Mutating a minibinder against a bacterial alpha/beta hydrolase

The target is an alpha/beta hydrolase from Pseudomonadota: MTDFVLVHGAWLGGWCWQRVVDRLHAMGHRTFAPSLTALGDRVHLLDDSVDMETQIADITGMITSYGLTNIVLCGHSYGGMIITAVADQLPDRVSALVYLDALVPEDGQSMFDTVPQFFADTFNEQAIPSGGSTVPPMSAEAFGVNEQDRTWVDDKGEDHPLKCFNQPIKLSGAYRAVTNRHYVLAPAFEHPSTHGFYDQFKDDPTWQTHTLEGGHHLMVDNPDGVVEILLKA

The starting design is a helical minibinder: SAKETAERIAEKLKKAVEEGVDPDDLDEEDFLDELEEMFKDPRGSFSELYFKADEEERKYIEKIVELYVEKMKKKRQ

A model of the two together, with the target as the first chain:
């Protein structure tokens, strides 16, 4: 029996997966879309100690506490950092990795190391009003979210702890045991990092690559396409 | 407003591109007030500036932000 674990990216929350969760649930699939600490319905847990390790532990803790095995583990955007570390710590529980317009780290990289320096520079400046604590969200329009969903996506977005973005990831390499790997690009969202990962992996026979119509938040813009890929994984 | 400020930055950078100014020759002093204003309202200004720009304009945006950040880091020391 396959379990789906869906990990949101920067500034979002479990709420962003609603359309995907509803579809998978209607098909009888057990599906989890938790909010990472300090985001979504866990925003009340924000404090200065929240970092990427905290958010990795949110997912590993859920997996071990519920005894989940045979997991399709999907990460969106920044969530690619989280799922890579989770698979590295719990490779025997993860049957597939799905990177949904996501970042794919190497050992020792922070999220800032996976994107152009411009983003690290701007987010660090944007954190100054909070004393270096949090980074406010980019707009749904900037992410290419379809027009009718922009308002509610903007309303639900939360500031993200800066320490989640600048903390280097620790990877032993055990995640490489998860051989069922999928990269999903939103071609219409012209982010150099996601296009770079897609170009790298489309020529690598150990990856399966896909494109979906929609903006960066593919789970909002194209839930049917996302579900189709998750069911193949 | 932050949106109007981002439009002024974009107009200045578009002119620099049209005139063939090398990004490395940009003078951050020409953008300082606008960039300070933009970063006071982070939700709108960054998205307006970067994702509305084409690939060539993005190189100029990246450079001017780099120069601004270096200047402000020194100022805060």
């Amino acid at each position: 029996m396959t379990d789906f674990v869906l990990v949101h990216g920067a500034w979002l929350g479990g709420w962003c997966w609603q359309r995907v969760v509803d579809r998978l649930h209607a098909m009888g699939h057990r599906t989890f879309a938790p909010s990472l600490t300090a985001l979504g319905d866990r925003v009340h847990l924000l404090d200065d100690s929240v970092d990427m390790e905290t958010q990795i532990a949110d997912i590993t803790g859920m997996i071990t506490s519920y005894g989940l095995t045979n997991i399709v583990l999907c990460g969106h955007s920044y969530g690619g950092m989280i799922i890579t570390a989770v698979a590295d710590q719990l490779p025997d529980r993860v049957s597939a990795l799905v990177y949904l317009d996501a970042l794919v780290p190497e050992d020792g990289q922070s999220m800032f190391d996976t994107v152009p320096q411009f983003f690290a520079d701007t987010f660090n400046e944007q954190a100054i009003p909070s004393g270096g604590s949090t980074v406010p969200p980019m707009s749904a329009e900037a992410f290419g979210v379809n027009e009718q969903d922009r308002t509610w996506v903007d309303d639900k977005g939360e500031d993200h702890p800066l320490k989640c973005f600048n903390q280097p990831i620790k990877l032993s390499g055990a995640y490489r045991a998860v051989t069922n790997r999928h990269y999903v690009l939103a071609p219409a969202f012209e982010h150099p990092s996601t296009h770079g990962f897609y170009d790298q992996f489309k020529d690598d026979p150990t990856w399966q690559t896909h494109t979906l119509e929609g903006g960066h938040h593919l789970m909002v813009d194209n839930p049917d396409g996302v579900v189709e890929i998750l069911l193949k994984a | 407003s932050a949106k109007e400020t981002a439009e002024r930055i974009a107009e200045k950078l578009k002119k620099a591109v049209e005139e063939g100014v090398d990004p490395d020759d940009l003078d951050e002093e020409d953008f300082l007030d606008e960039l300070e204003e933009m970063f006071k309202d982070p939700r709108g200004s960054f998205s307006e500036l970067y994702f509305k720009a084409d690939e060539e304009e993005r190189k100029y945006i990246e450079k001017i932000v780099e120069l601004y950040v270096e200047k402000m880091k020194k100022k805060r020391q």

Binder F46, Y50 and F51, in helix 3, cover a hydrophobic patch formed by target F118, F119, M138 and F189. Helix 4 rests against target F118, with R58 hydrogen-bonding to the backbone of target E190 and R76 forming a salt bridge with target E125. Binder F39, in helix 2, meets target T122 and E125, and the following loop lies along target P136 and P137.

Structures and binding effects here are presumably sensible guesses from a prediction model, not measurements. Each mutant is built on and compared with the current lead, initially the starting design. Residues numbered above 100 are always the target's.

1. What does E62Y+V69H do in helix 4? Result: The mutant is predicted to bind much more weakly. Y62 keeps the glutamate's contact with target F118, while H69, still against E125, adds D121 and a hydrogen bond to T122. However, binder S47 loses S139 and A142, and F46 loses M138, so gains on helix 4 may come at helix 3's expense.

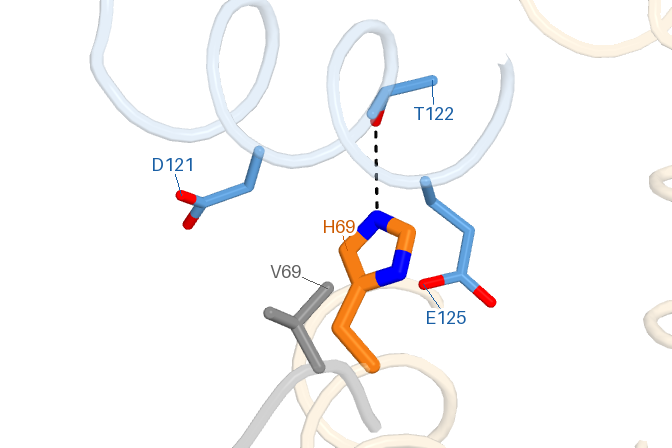
V69H beside target D121, T122 and E125, with the old side chain gray, the new one orange and target residues blue. Dashes in these pictures mark polar contacts in a single prediction; a bond that most other predictions lack is treated as absent in the text.

2. How does Y50T+E62K fare? Result: Predicted binding is much weaker. The model cannot place this mutant reliably, so its contacts are unknown. Threonine is probably too short to replace the Y50 ring against target F118 and F119, though E62K also alters a neighbor of F118.

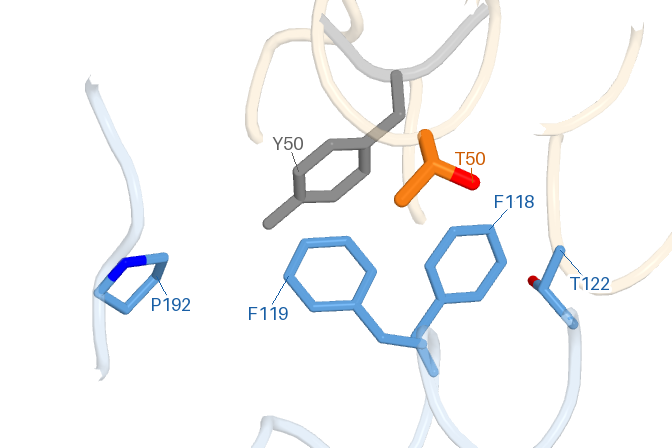
Y50T with target F118, F119, T122 and P192.

3. What happens with R58T+R76M, both in helix 4? Result: The design is expected to bind more weakly. Neither new residue keeps hold of the target, so the hydrogen bond to the E190 backbone and the salt bridge to E125 both disappear. Threonine lacks arginine's reach, and methionine lacks its charge.

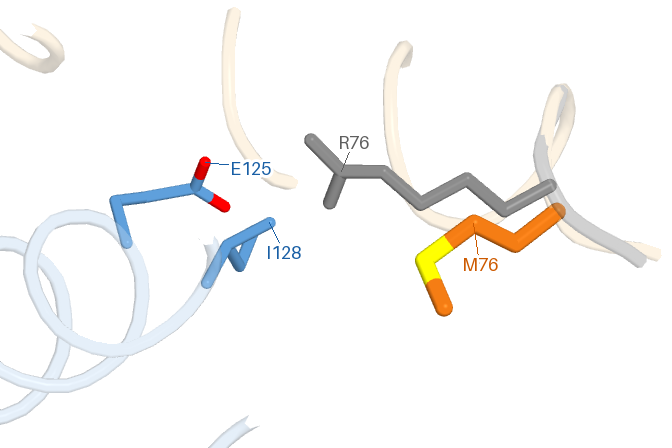
R76M near target E125 and I128.

4. Where does F46Y+R76P lead? Result: Binding is predicted to be weaker. Y46 hydrogen-bonds to target Q126 but gives up F119 and M138, suggesting that its hydroxyl draws the ring away from the hydrophobic patch. Proline at 76 also removes the E125 salt bridge, so either mutation could be responsible.

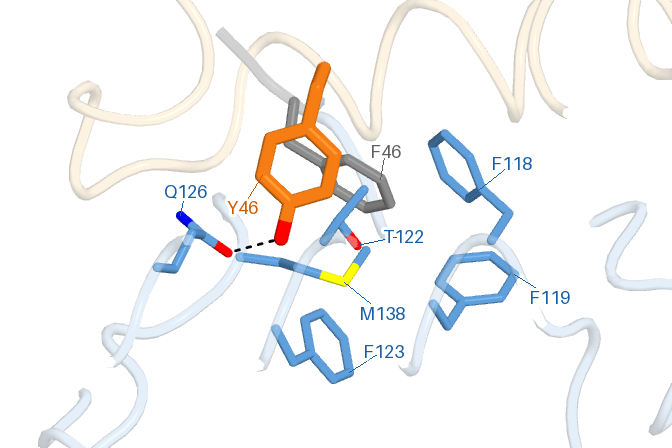
F46Y among target F118, F119, T122, Q126 and M138.

5. What is the effect of F46L+E70K? Result: This mutant is predicted to bind more tightly and becomes the current lead. L46 retains only target F118, and position 70 is off the interface before and after. Binder S47 trades S139 and A142 for M138, while R43 gains a backbone hydrogen bond with S139. The smaller leucine may let its neighbors settle differently, but its effect is not separated from that of E70K.

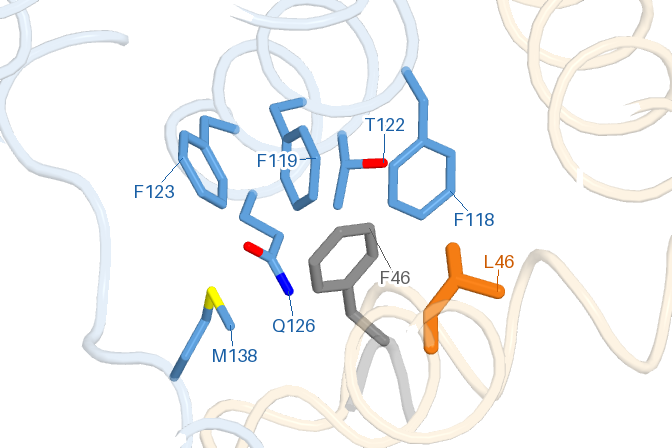
F46L among target F118, F119, T122 and M138.

6. How do the charge reversals E48K+R76E behave? Result: The modelled binding is weaker. K48 turns an unfavorable approach to target E141 into a salt bridge, but E76 forfeits the bridge to E125 and merely grazes I128. The loss plausibly outweighs the gain.

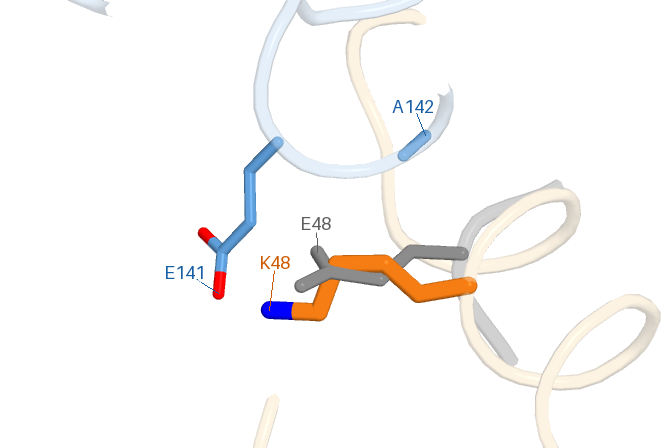
E48K beside target E141 and A142.

7. What comes of F39H+R58A? Result: The mutant is predicted to bind far more weakly, and no dependable arrangement of the complex emerges. In the current lead, F39 lies against target T122, E125 and Q126, and R58 bonds to the E190 backbone. Histidine is more polar than phenylalanine and alanine cannot make that side-chain bond, so two separate footholds may be weakened.

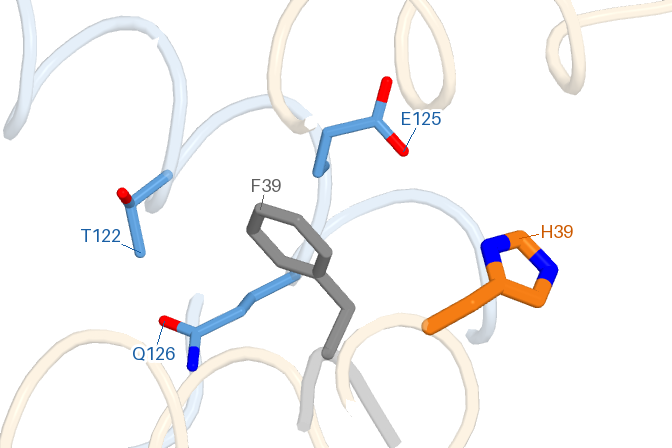
F39H, laid onto the earlier design's pose, with target T122, E125 and Q126.

8. What about P42V+E48D+R58E? Result: Much weaker binding is predicted. V42 still meets target P136, and D48 remains near the like-charged E141 while losing its close fit there and against A142. E58 drops the hydrogen bond to E190, whose backbone carbonyl needs a donor that glutamate cannot supply. Binder R43 also loses its backbone bond with S139.

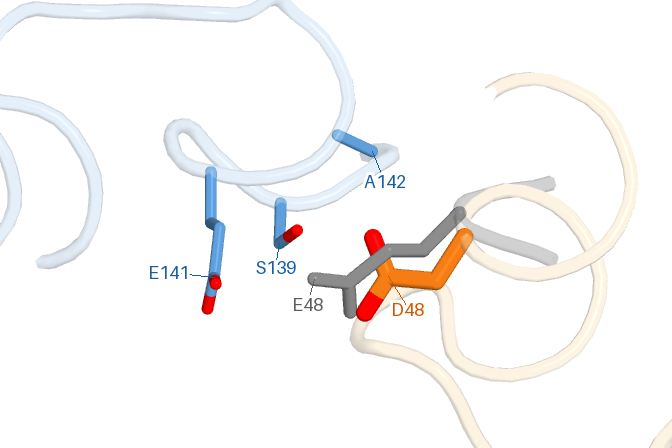
E48D near target S139, E141 and A142.

9. What does F39L+S45P+S47P change? Result: It is predicted to bind more tightly and takes over as the current lead. L39 keeps target T122, releases E125 and hydrogen-bonds through its backbone to Q126. P47 touches M138 as serine did, and position 45 stays clear of the target. Prolines may stiffen the start of helix 3, though no single mutation can be credited, and R43's backbone bond with S139 is lost.

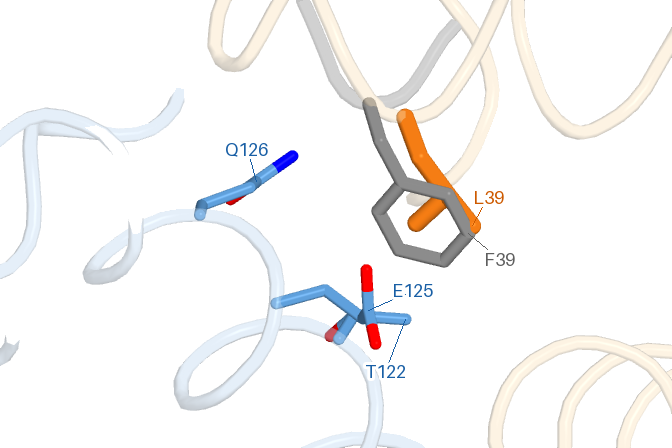
F39L with target T122, E125 and Q126.

10. How does E28V+M38L play out in helix 2? Result: Tighter binding is predicted, making this the current lead. Neither original residue has a lasting target contact, V28 has none either, and L38 only brushes target Q126. These contacts do not explain the gain.

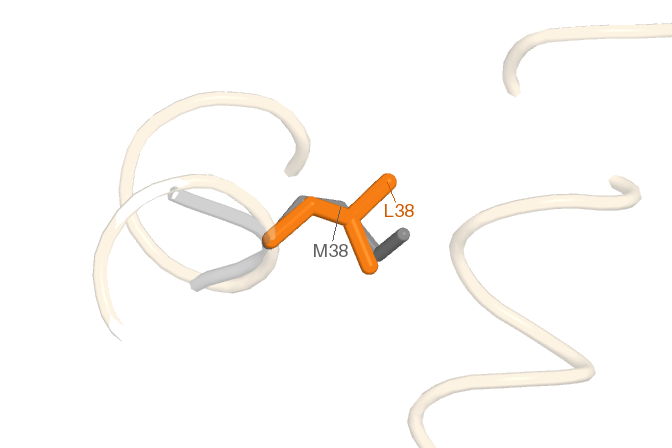
M38L, with no target residue near enough to be drawn.

11. What follows from L39A+P42S? Result: The mutant is expected to bind much more weakly. A39 loses target T122 and the backbone bond to Q126, while S42 keeps P136 but leaves Q126. Smaller side chains and a more flexible loop probably loosen this edge, and binder Y50 and R58 also slip off target P192.

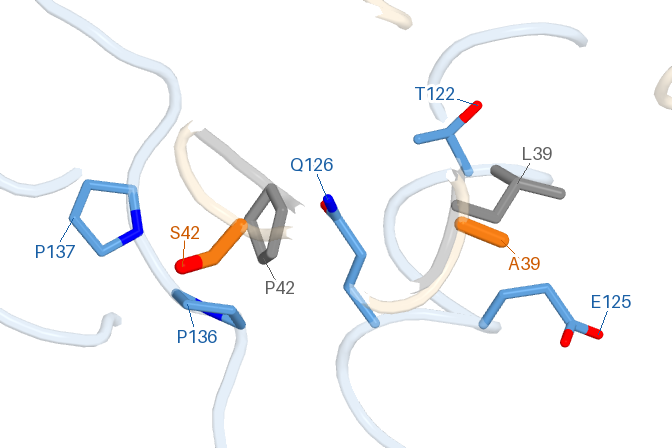
P42S and L39A near target T122, Q126 and P136.

12. What is the outcome of F51Y+E62D? Result: Predicted binding is about the same, and the current lead is kept. Y51 meets target F119, M138, F189 and H191 just as phenylalanine does, and D62, like glutamate, only skims P116 and F118. Both conservative changes appear tolerated.

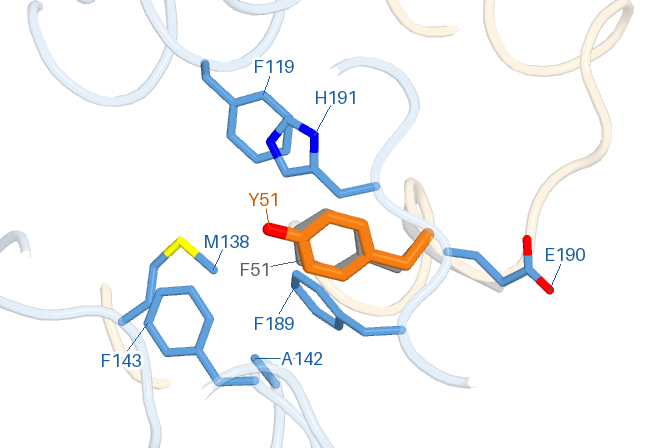
F51Y among target F119, M138, F189 and H191.

13. How does P42M+R43K+L46V compare? Result: It is predicted to bind far more weakly. R43 hydrogen-bonds to the backbones of target P137 and D154 and forms a salt bridge with D154, whereas K43 hardly reaches either. Lysine keeps the charge but lacks arginine's broad, forked set of hydrogen-bond donors. M42 also loses P136, while V46 keeps F118 and adds T122, pointing toward the loop as the likelier problem.

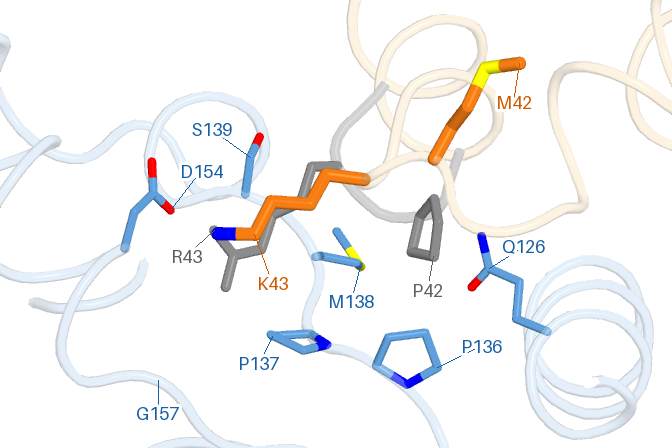
R43K and P42M near target Q126, P136, P137 and D154.

14. What does L38H+F51Y+E62H bring? Result: The model predicts much weaker binding. Y51 preserves the ring's contacts, and H62 lies against target Q117 and F118 and hydrogen-bonds to D121. But H38 leaves Q126, as does binder P42, and L39 loses its backbone bond there. Since F51Y is tolerated in mutant 12, the histidines are the likelier cause.

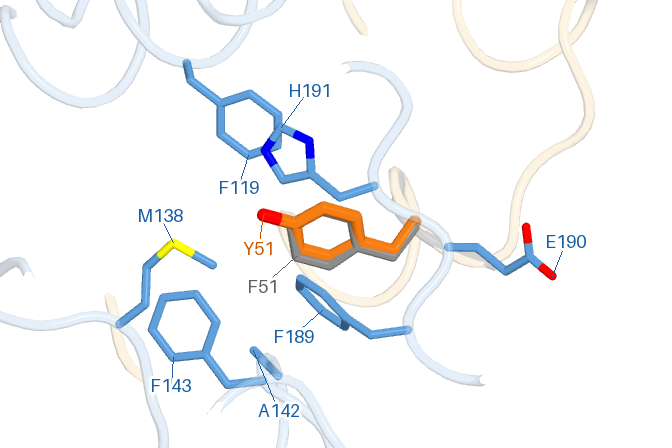
F51Y with target F119, M138, F189 and H191.

15. What happens with R43Y+F51H+I61L? Result: This mutant is predicted to bind much more weakly. Y43 retains only target S139, losing the bonds to P137 and D154. H51 leaves F119, M138 and F189 and lies against E190 and H191, as might suit a more polar ring. L61 keeps F118, but binder R58 loses its E190 bond, so the damage appears widespread.

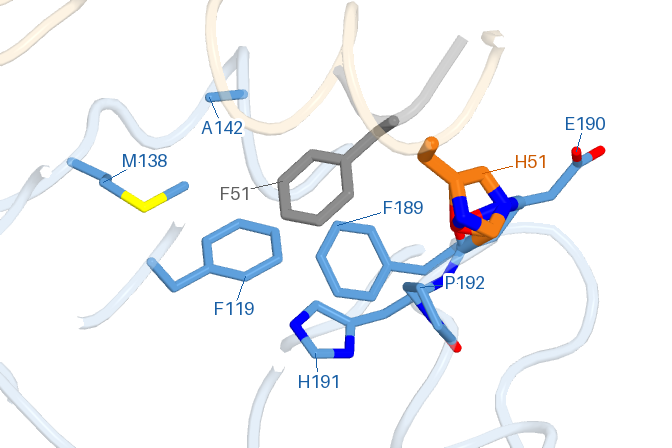
F51H among target F119, M138, F189, E190 and H191.

16. How does P45I+F51Y fare in helix 3? Result: Binding is computed to be much weaker. Y51 again keeps its partners, and I45, like proline, stays off the target. Yet binder L39 loses its bond to Q126, P42 leaves that residue, and R43 moves off P137 while bonding to S139. Given mutant 12, the likely cause is losing a proline that shapes the neighboring loop.

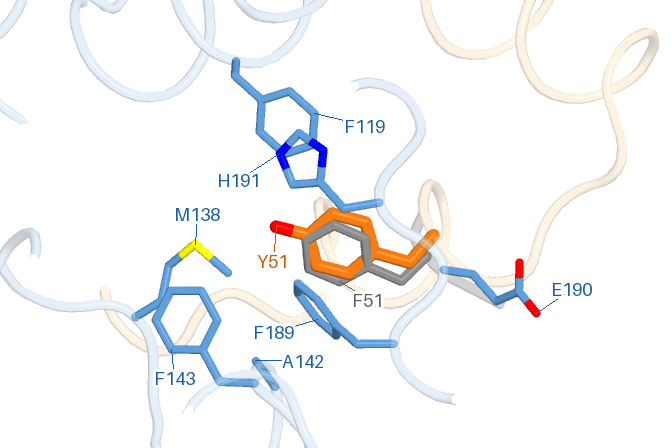
F51Y beside target F119, M138, F189 and H191.

17. What does L38R+L46I+R76K do? Result: The mutant is predicted to bind far more weakly. I46 still touches target F118, but R38 leaves Q126, and the shorter K76 fails to keep the E125 salt bridge despite its charge. Binder L39's bond and P42's contact with Q126 go too, and a new salt bridge from R58 to E190 apparently cannot compensate.

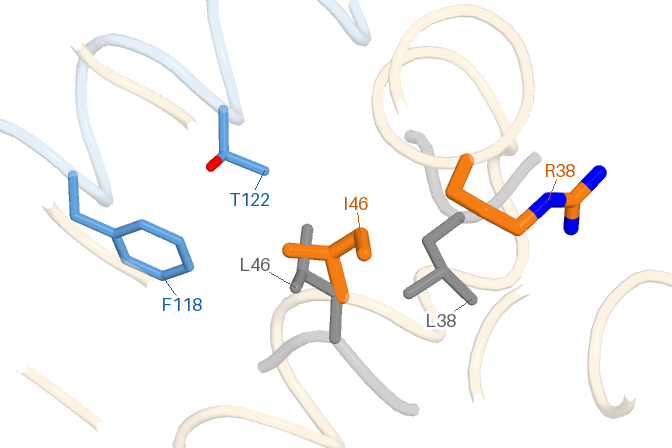
L46I and L38R, with target F118 and T122.

The best design overall is mutant 10, carrying E28V+M38L+F39L+S45P+F46L+S47P+E70K. It is predicted to bind much more tightly than the start, with a confidently modelled interface: SAKETAERIAEKLKKAVEEGVDPDDLDVEDFLDELEELLKDPRGPLPELYFKADEEERKYIEKIVELYVKKMKKKRQ

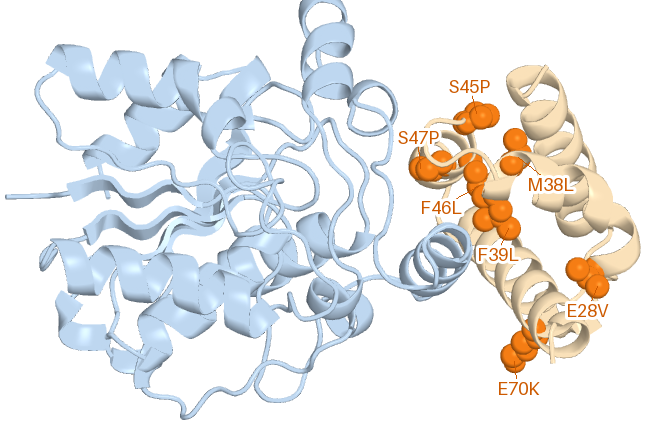
The final complex, with the target pale blue, the binder pale orange and side chains that differ from the start as orange spheres.

What does this target want from a binder? The predictions favor a hydrophobic center: aromatic rings at binder 50 and 51 over target F118, F119, M138 and F189, with L46, I61 and V65 against F118 and P47 against M138. Position 51 accepts phenylalanine or tyrosine.

Around that center, they favor arginines: R43 for target P137 and D154, R58 for the E190 backbone, and R76 for E125. Every mutant replacing one is predicted to bind more weakly, even with lysine, although each carries other mutations too. L38, L39 and P42 form the favored edge along target T122, Q126 and P136, probably supported by P45.

The predictions argue against shrinking Y50, putting histidine at 51, or disturbing the edge at target Q126. They also caution against judging a mutation by one new hydrogen bond or salt bridge, since such gains repeatedly come with losses elsewhere in the interface.